The target is an ACT domain-containing protein from unclassified Candidatus Altiarchaeales.

Target sequence: MKQITVITENRIDNLADICETLGSANINIEFISAQGLAEAVVVRIIVNDEANAVKVLEKRGFKVLKSEIITINVKNRPGELARIARKLAQKKVGVHYIYLASESPRSGQIIIKPDNFERALRALKDEDYVV

Starting minibinder sequence: NKKFEKAVFKVIFEEFLSEIKTLIDKYGFDEKKYDEIKNEMTKKAKKEVKSFVSSGNSDELYEKMKKEFIKSLKKIIEKYR

Structure prediction before any mutation:
Amino acid sequence: MKQITVITENRIDNLADICETLGSANINIEFISAQGLAEAVVVRIIVNDEANAVKVLEKRGFKVLKSEIITINVKNRPGELARIARKLAQKKVGVHYIYLASESPRSGQIIIKPDNFERALRALKDEDYVV
Amino acid sequence: NKKFEKAVFKVIFEEFLSEIKTLIDKYGFDEKKYDEIKNEMTKKAKKEVKSFVSSGNSDELYEKMKKEFIKSLKKIIEKYR
Repeated sequence: MKQITVITENRIDNLADICETLGSANINIEFISAQGLAEAVVVRIIVNDEANAVKVLEKRGFKVLKSEIITINVKNRPGELARIARKLAQKKVGVHYIYLASESPRSGQIIIKPDNFERALRALKDEDYVV
Repeated sequence: NKKFEKAVFKVIFEEFLSEIKTLIDKYGFDEKKYDEIKNEMTKKAKKEVKSFVSSGNSDELYEKMKKEFIKSLKKIIEKYR
């Protein structure tokens, strides 16, 4: 699965501008995370229309790239993230980032950017994952 | 802005690190060879980040960078086998 990564200067209004640009293009944001990194902010987005999202964001002057991630469908209950994190640790798979998102009262998604993609897939072989 | 370029480099290189580690595991290189390969690939990635920062077609340029990065990584790995 491809995640859109937007890298921009660390200014208060840039997150709002990114979200408004996508909304004006009628693009649904399914997941979003914003992280400060020195003089930049890194905005990680999963959308329903990746190609159009890249196009409209680049037109607005944002720096955009696509990132490969793993998503895992899980039950929305305590301990699911810990269970997945332990599986990764047992196979010595580090993560660059990991998120838990809720889809409904009973289901959620864990989003992972591992430091070793092939080893991560092997560690998660019995999970309901999408790449 | 050099600070922005450094942030961009860190994000881009993070994307590439998984490829380095995948190939290191495949060929069973030790930590010293991993560090040497990583250092060579770091230098290559730094040169390309300036183009990414100034590009209006950043996604397209990134995809080209990724292809060239993998090609270069495979060549460098053969040097250390």

All structures and effects described here come from computational prediction, and nothing has been measured in a laboratory.

The binder mutations Ser18Thr and Asp59Glu are together expected to enhance affinity. In helix 1, Ser18 hydrogen-bonds to the backbone of target Phe117, whereas Thr18 rests against that residue and bonds to the backbone of target Pro114. In helix 3, the longer Glu59 keeps the salt bridge to target Lys66 and also packs against it. The added packing may explain the gain, but neither mutation is isolated. Both are carried forward into the parent sequence, the best design so far and the basis for comparison.

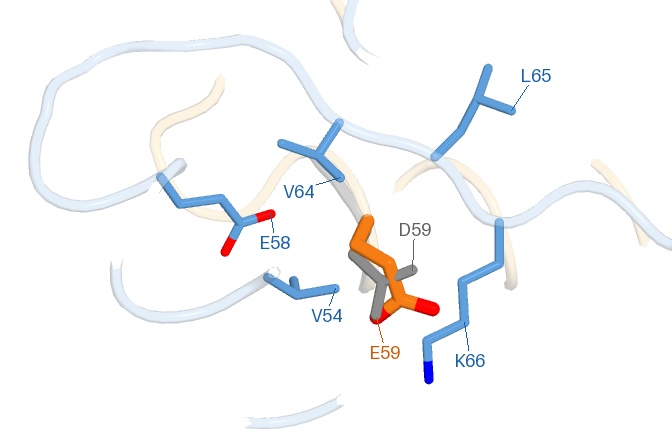
Asp59Glu beside target Val54, Glu58 and Lys66, with the old side chain in gray, the new one in orange and target residues in blue. These views use one predicted model apiece and draw its polar contacts as dashes; a bond that most other predictions lack is treated as absent in the text.

Glu14Ser with Glu59Asn leaves predicted affinity essentially unchanged, so the parent sequence stays. Shortening binder residue 14, in helix 1, removes a salt bridge to target Arg44 and most contact with target His96. Asn59 exchanges the salt bridge to target Lys66 for a hydrogen bond to its backbone. Neither charge pair appears essential.

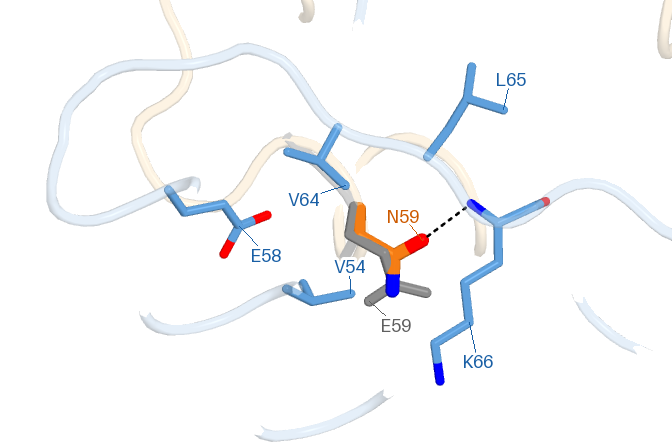
Glu59Asn with target Val54, Val64, Leu65 and Lys66.

Pairing Glu14Ser with Lys66Arg is expected to reduce affinity sharply. In the parent sequence, binder Glu14 pairs with target Arg44, and binder Lys66, in helix 3, with target Glu68. The new design has no reliably modelled complex. Since Glu14Ser is tolerated in the preceding design, suspicion falls on the bulkier arginine, even though it retains the positive charge.

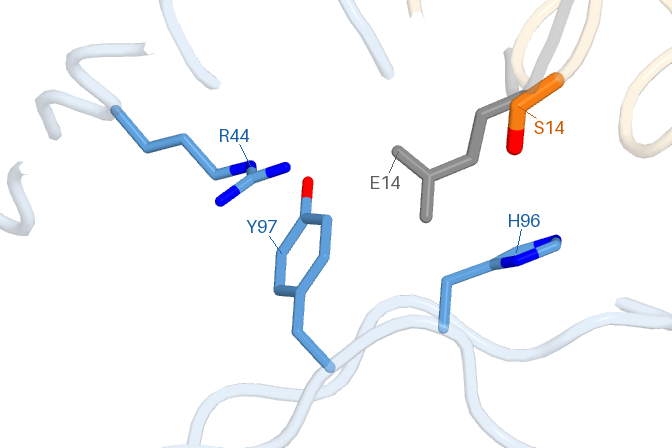
Glu14Ser near target Arg44, His96 and Tyr97.

For Thr18Ser with Asn57Glu, a large drop in affinity is predicted, and the binder's placement becomes uncertain. Serine lacks the methyl group of Thr18, which lies against target Phe117. Binder Asn57, in the loop before helix 3, only grazes target Glu58. A glutamate there could repel that acidic residue, a plausible cause given that the starting design accommodates Ser18.

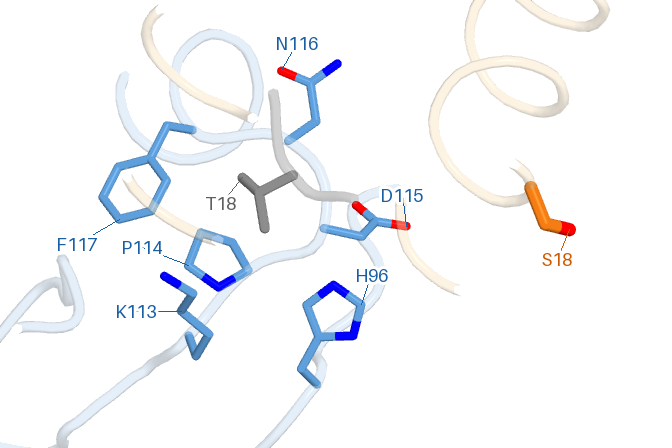
Thr18Ser laid onto the parent's pose, near target Pro114 and Phe117.

The design carrying Glu15Gln and Glu59Val is expected to have reduced affinity. In helix 1, Gln15 still hydrogen-bonds to target Ser67, but it loses contact with target Leu65, and the salt bridge to target Lys113 becomes a hydrogen bond. Val59 preserves the backbone bonds of its position without the charge pair to target Lys66. Binder Thr22 and Asp25 also lose their bonds to target Asn116. Because neutral Asn59 is tolerated earlier, the charge at position 15 may matter more.

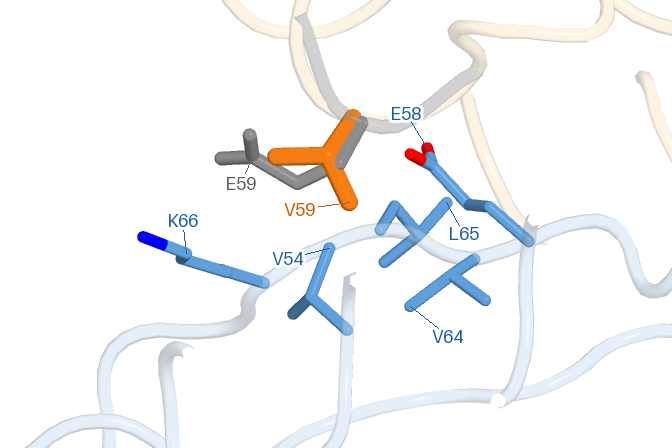
Glu59Val among target Val54, Glu58, Val64 and Lys66.

Val53Ser and Tyr62Phe are expected to reduce affinity greatly, and no dependable binding arrangement emerges. Binder Val53, in helix 2, bonds to target Lys63 through its backbone, while Tyr62, in helix 3, lies against target Leu65. Serine keeps the backbone and phenylalanine keeps the ring, so these contacts do not explain the loss.

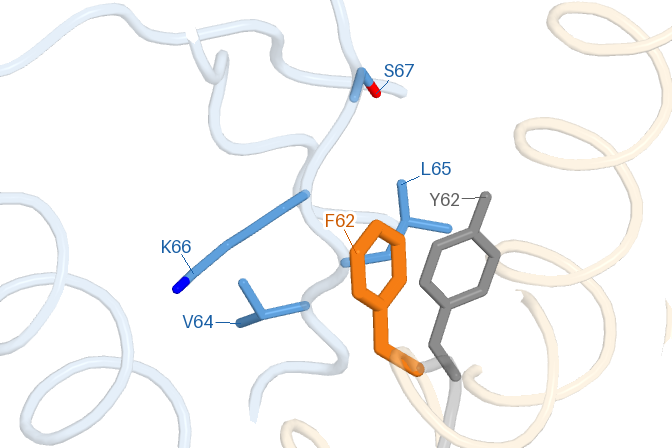
Tyr62Phe superimposed on the parent's pose, alongside target Val64 to Ser67.

With Glu14Ser and Ile20Leu, expected affinity stays about level with that of the parent sequence, which is retained. Ser14 again gives up the salt bridge to target Arg44 and only brushes target His96. Binder residue 20, in helix 1, has no persistent target contact as either isoleucine or leucine. This supports the view that the Arg44 pairing is dispensable.

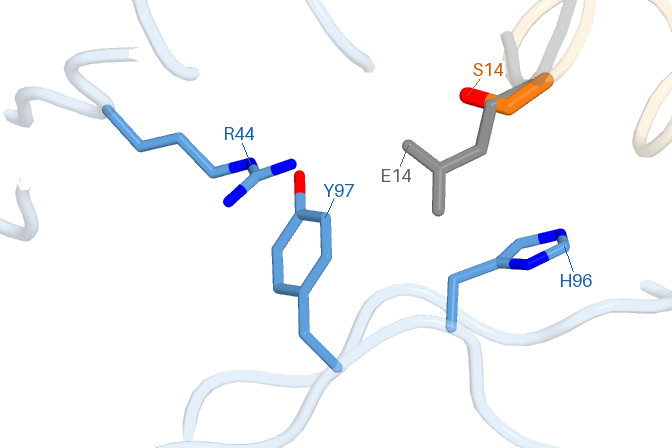
Target Arg44, His96 and Tyr97 around the Glu14Ser mutation.

Combining Phe4Ala with Asn57Tyr lowers predicted affinity steeply and leaves the bound arrangement unresolved. Binder Phe4, early in helix 1, nestles against target Ile7, Thr8, Glu9 and Ala40, a surface that alanine is probably too small to cover. The bulky tyrosine in the binder loop near target Glu58 may also contribute.

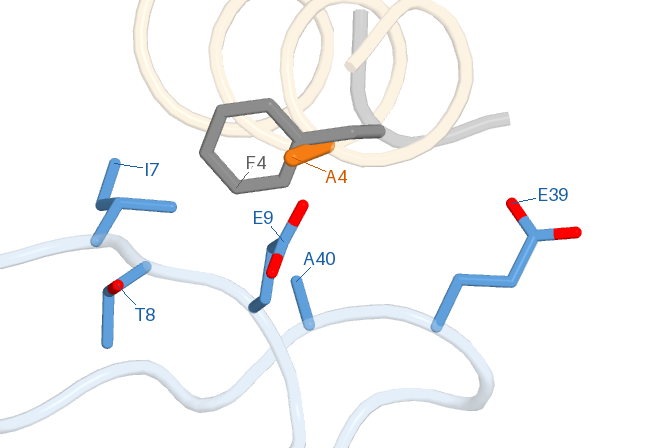
Phe4Ala with target Ile7, Thr8, Glu9 and Ala40.

Ile12Arg together with Asn57Asp is expected to reduce affinity severely. Binder Ile12, in helix 1, and Asn57 make only glancing contact with target Leu65 and Glu58, respectively. The mutations could put a charge beside a hydrophobic side chain and an acid beside another acid, but the modelled complex is too uncertain to confirm either effect.

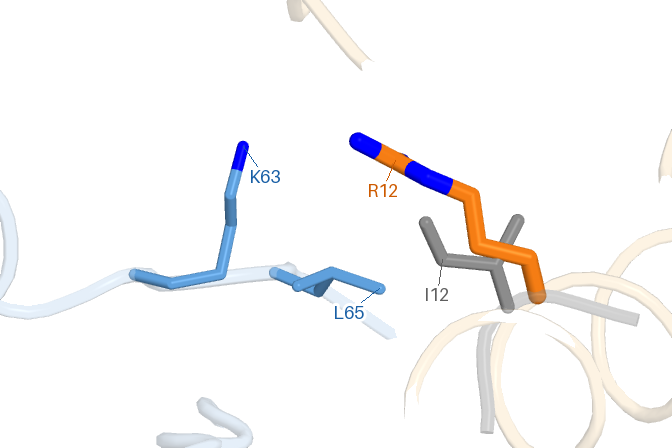
Ile12Arg near target Lys63 and Leu65.

Glu14Asp and Phe52Leu are predicted to reduce affinity. The shorter Asp14 loses the salt bridge to target Arg44 and scarcely reaches target His96. In helix 2, binder Phe52 spans target Lys63, Val64 and Leu65, whereas leucine meets only Leu65. As similar losses at position 14 are tolerated with serine, poorer coverage of this target strand is the likelier cause.

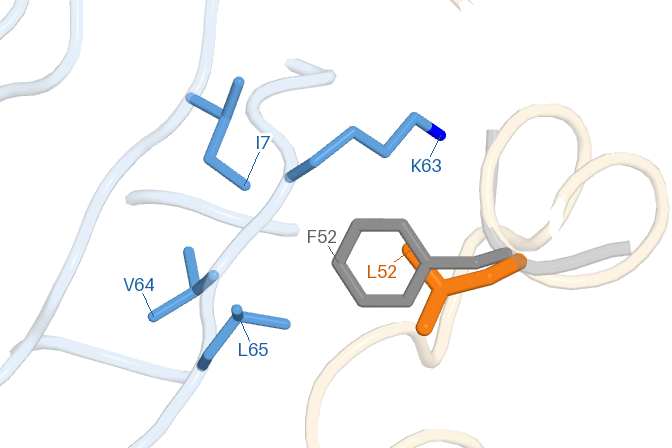
Phe52Leu beside target Ile7, Lys63, Val64 and Leu65.

Introducing Glu15Arg and Lys21Arg is expected to reduce affinity greatly, with no trustworthy placement of the binder. In the parent sequence, Glu15 hydrogen-bonds to target Ser67 and pairs with target Lys113, while Lys21, further along helix 1, contacts target Asp115. Position 21 keeps its charge, but the reversal at position 15 probably turns attraction to Lys113 into repulsion.

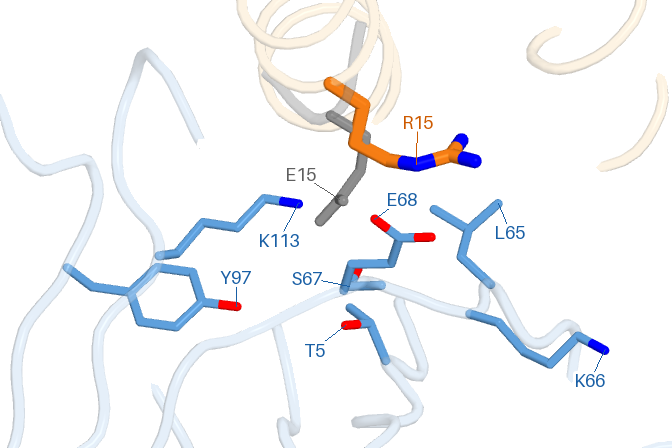
Glu15Arg with target Leu65, Ser67 and Lys113.

Ala7Val with Glu15Asp gives a large predicted loss of affinity, and the new contacts cannot be assigned. Aspartate retains the negative charge but is one carbon shorter, so it may not reach target Ser67 and Lys113. Binder Ala7, in helix 1, lightly touches target Leu37 and Ala40, where a branched valine could cause crowding.

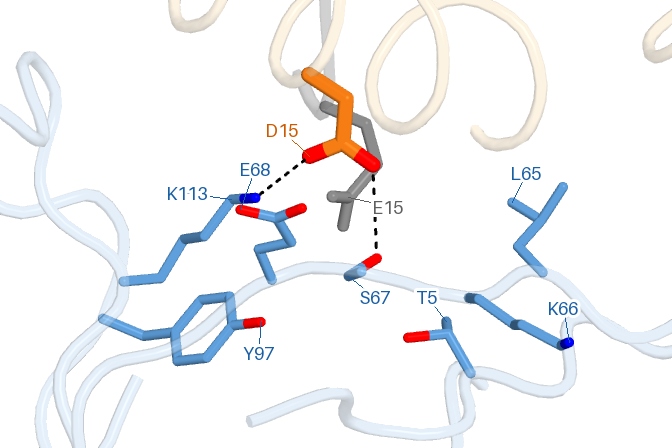
Glu15Asp near target Leu65, Ser67 and Lys113.

When Lys3Asn accompanies Ser58Tyr, affinity is expected to fall sharply, and no clear binding mode remains. Binder Lys3, in helix 1, ordinarily leans on target Glu39. Binder Ser58, in helix 3, sits against target Lys63 and hydrogen-bonds to target Glu58 and the Val64 backbone. A tyrosine ring may not fit this close polar network, although the two mutations' effects cannot be separated.

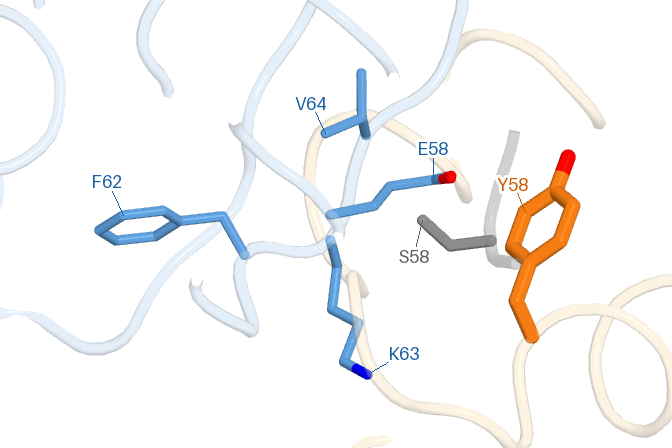
Ser58Tyr overlaid on the parent's pose, with target Glu58, Lys63 and Val64.

Phe4Lys and Phe52Ile are expected to reduce affinity by a wide margin. They remove the binder rings that cover the target patch around Ile7 and Ala40 and the target strand from Lys63 to Leu65. The resulting complex is poorly defined, but a charged lysine and a smaller, branched isoleucine are unlikely to reproduce such broad packing.

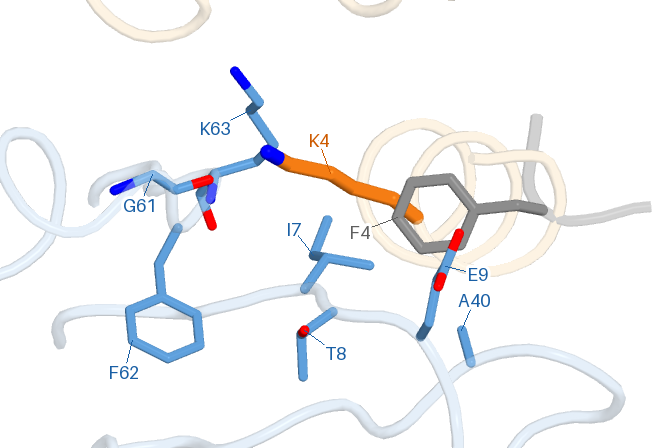
Phe4Lys placed on the parent's pose, near target Ile7, Thr8, Glu9 and Ala40.

A design with Lys3His and Glu15Asn has much lower predicted affinity and no settled position on the target. Histidine replaces the flexible lysine beside target Glu39. Asparagine is both neutral and shorter than glutamate, so it cannot form the salt bridge to target Lys113. The result fits a need for both charge and reach at binder position 15, though it does not isolate that position.

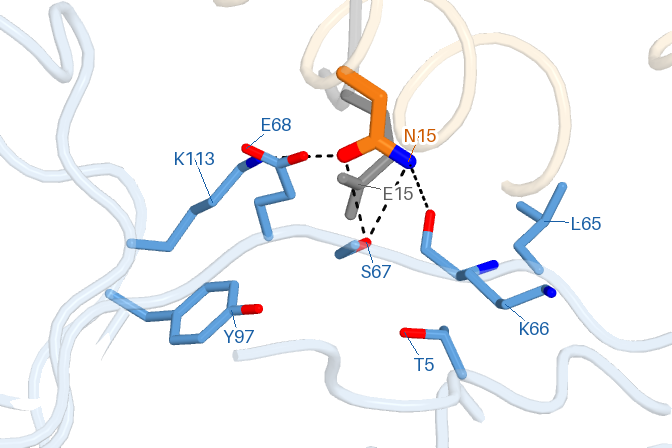
Glu15Asn beside target Leu65, Ser67 and Lys113.

Leu17Ile and Thr18Ser are expected to enhance affinity. In helix 1, Leu17 only skims target His96 and Asp115, whereas Ile17 packs against His96. Ser18 restores the starting hydrogen bond to the backbone of target Phe117. Binder Ala7 and Lys21 gain packing against target Leu37 and Asn116, respectively, while binder Thr22 loses its hydrogen bonds to the target. Isoleucine's branching may seat the helix better, though its effect is not tested alone. This design becomes the parent sequence, retaining Glu59.

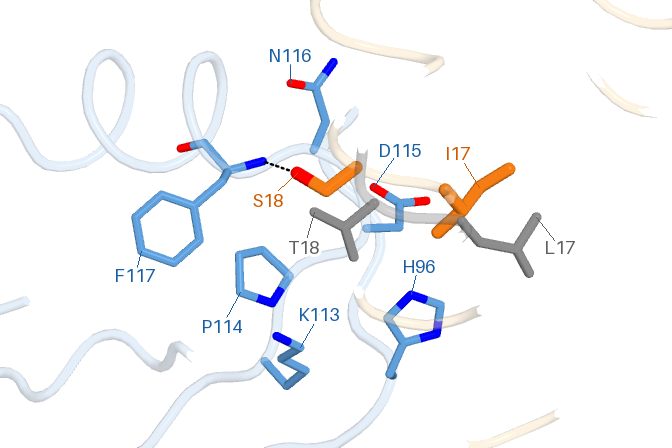
Leu17Ile and Thr18Ser with target His96, Pro114, Asp115 and Phe117.

Relative to the new parent sequence, Phe4Tyr with Glu59Asn is expected to reduce affinity. Tyr4 stays against target Thr8, Glu9 and Ala40 but no longer packs with target Ile7, and binder Phe52 loses contact with target Val64. Asn59 keeps the contacts of its position and adds a bond to the backbone of target Lys66. The tyrosine hydroxyl is therefore the more likely disturbance, perhaps shifting the ring away from a hydrophobic partner.

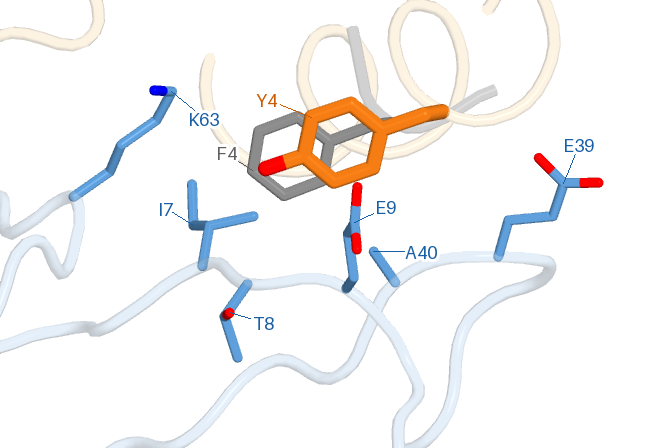
Phe4Tyr among target Ile7, Thr8, Glu9 and Ala40.

Phe4Tyr combined with Tyr62Phe is predicted to reduce affinity severely, leaving no credible bound structure. A hydroxyl is added to the binder ring beside target Ile7 and removed from the ring beside target Leu65. Both designs containing Phe62 fare very poorly, which suggests a role for the Tyr62 hydroxyl that the interface contacts do not reveal.

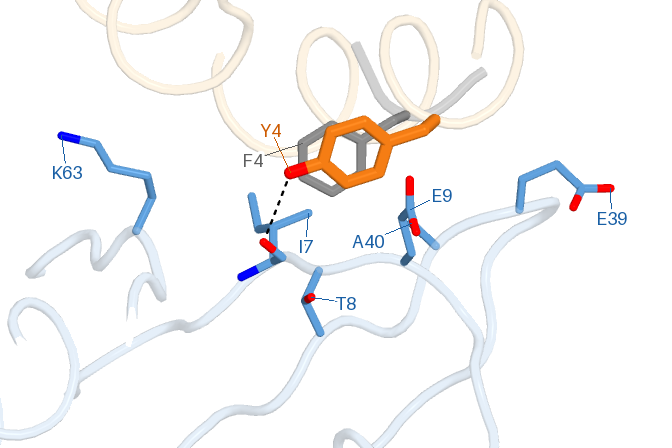
Phe4Tyr shown with target Ile7, Glu9, Glu39 and Ala40.

For Phe4Tyr with Glu14Ser, reduced affinity is expected, and the parent sequence stands. Ser14 maintains the contact with target His96 that Glu14 makes in this parent. Tyr4 trades packing against target Ile7 for a hydrogen bond to its backbone and gains contact with target Glu39, while binder Phe52 again loses target Val64. The new polar bond apparently does not compensate for the lost hydrophobic packing.

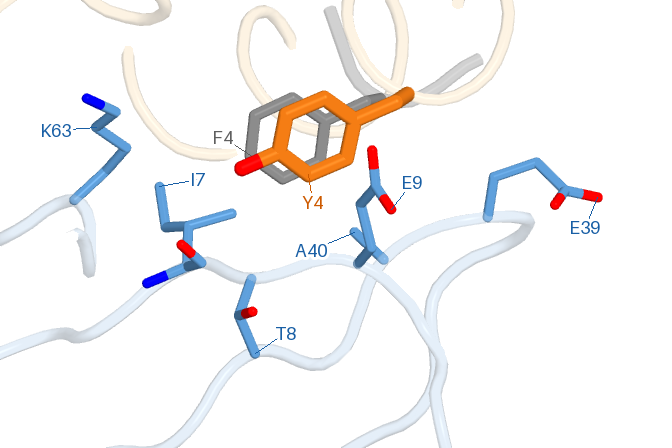
Target Ile7, Thr8, Glu39 and Ala40 around the Phe4Tyr mutation.

The best design overall differs from the start by Leu17Ile and Asp59Glu, with position 18 returned to serine. Its interface is modelled with confidence, and its predicted affinity exceeds that of the starting design.

Final minibinder sequence: NKKFEKAVFKVIFEEFISEIKTLIDKYGFDEKKYDEIKNEMTKKAKKEVKSFVSSGNSEELYEKMKKEFIKSLKKIIEKYR

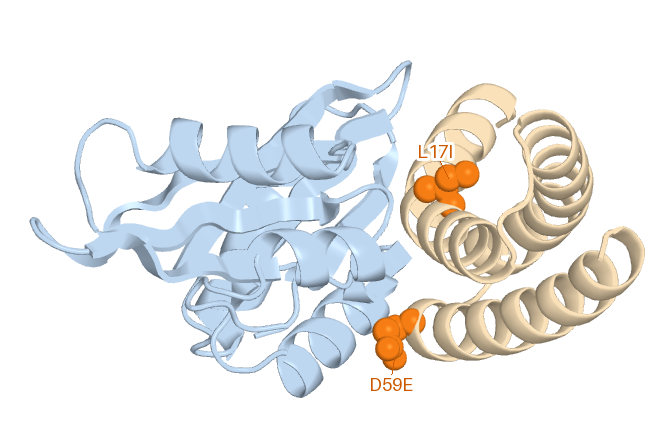
The whole final complex, with the target in pale blue, the binder in pale orange and the side chains from Leu17Ile and Asp59Glu as orange spheres.

The predictions favor a binder that covers the target's exposed strand residues with aromatic and aliphatic side chains. Binder Phe4, Val8 and Val11 gather around target Ile7, Phe52 spans target Lys63 to Leu65, and Tyr62 also meets Leu65. Around this core, the preferred binder residues are a glutamate at 15 that reaches target Lys113, an isoleucine at 17 against target His96, a small hydroxyl-bearing residue at 18 near target Phe117, and a serine at 58 bonded to target Glu58 and Val64. Binder Lys21, Asp25 and Lys66 complement the charges of target Asp115, Arg119 and Glu68, respectively. Glutamate is retained at binder position 59, although its backbone bonds survive other side chains, and position 14 appears comparatively tolerant.

Because the mutations come in pairs, preferences at single positions remain inferences. On that basis, the predictions disfavor removing the binder's rings at 4 or 52, adding a hydroxyl to Phe4 or taking one from Tyr62, and shortening, neutralizing or reversing Glu15. They also argue against bulk at 58, acidic or large aromatic residues at 57, and arginine at 12 or 66.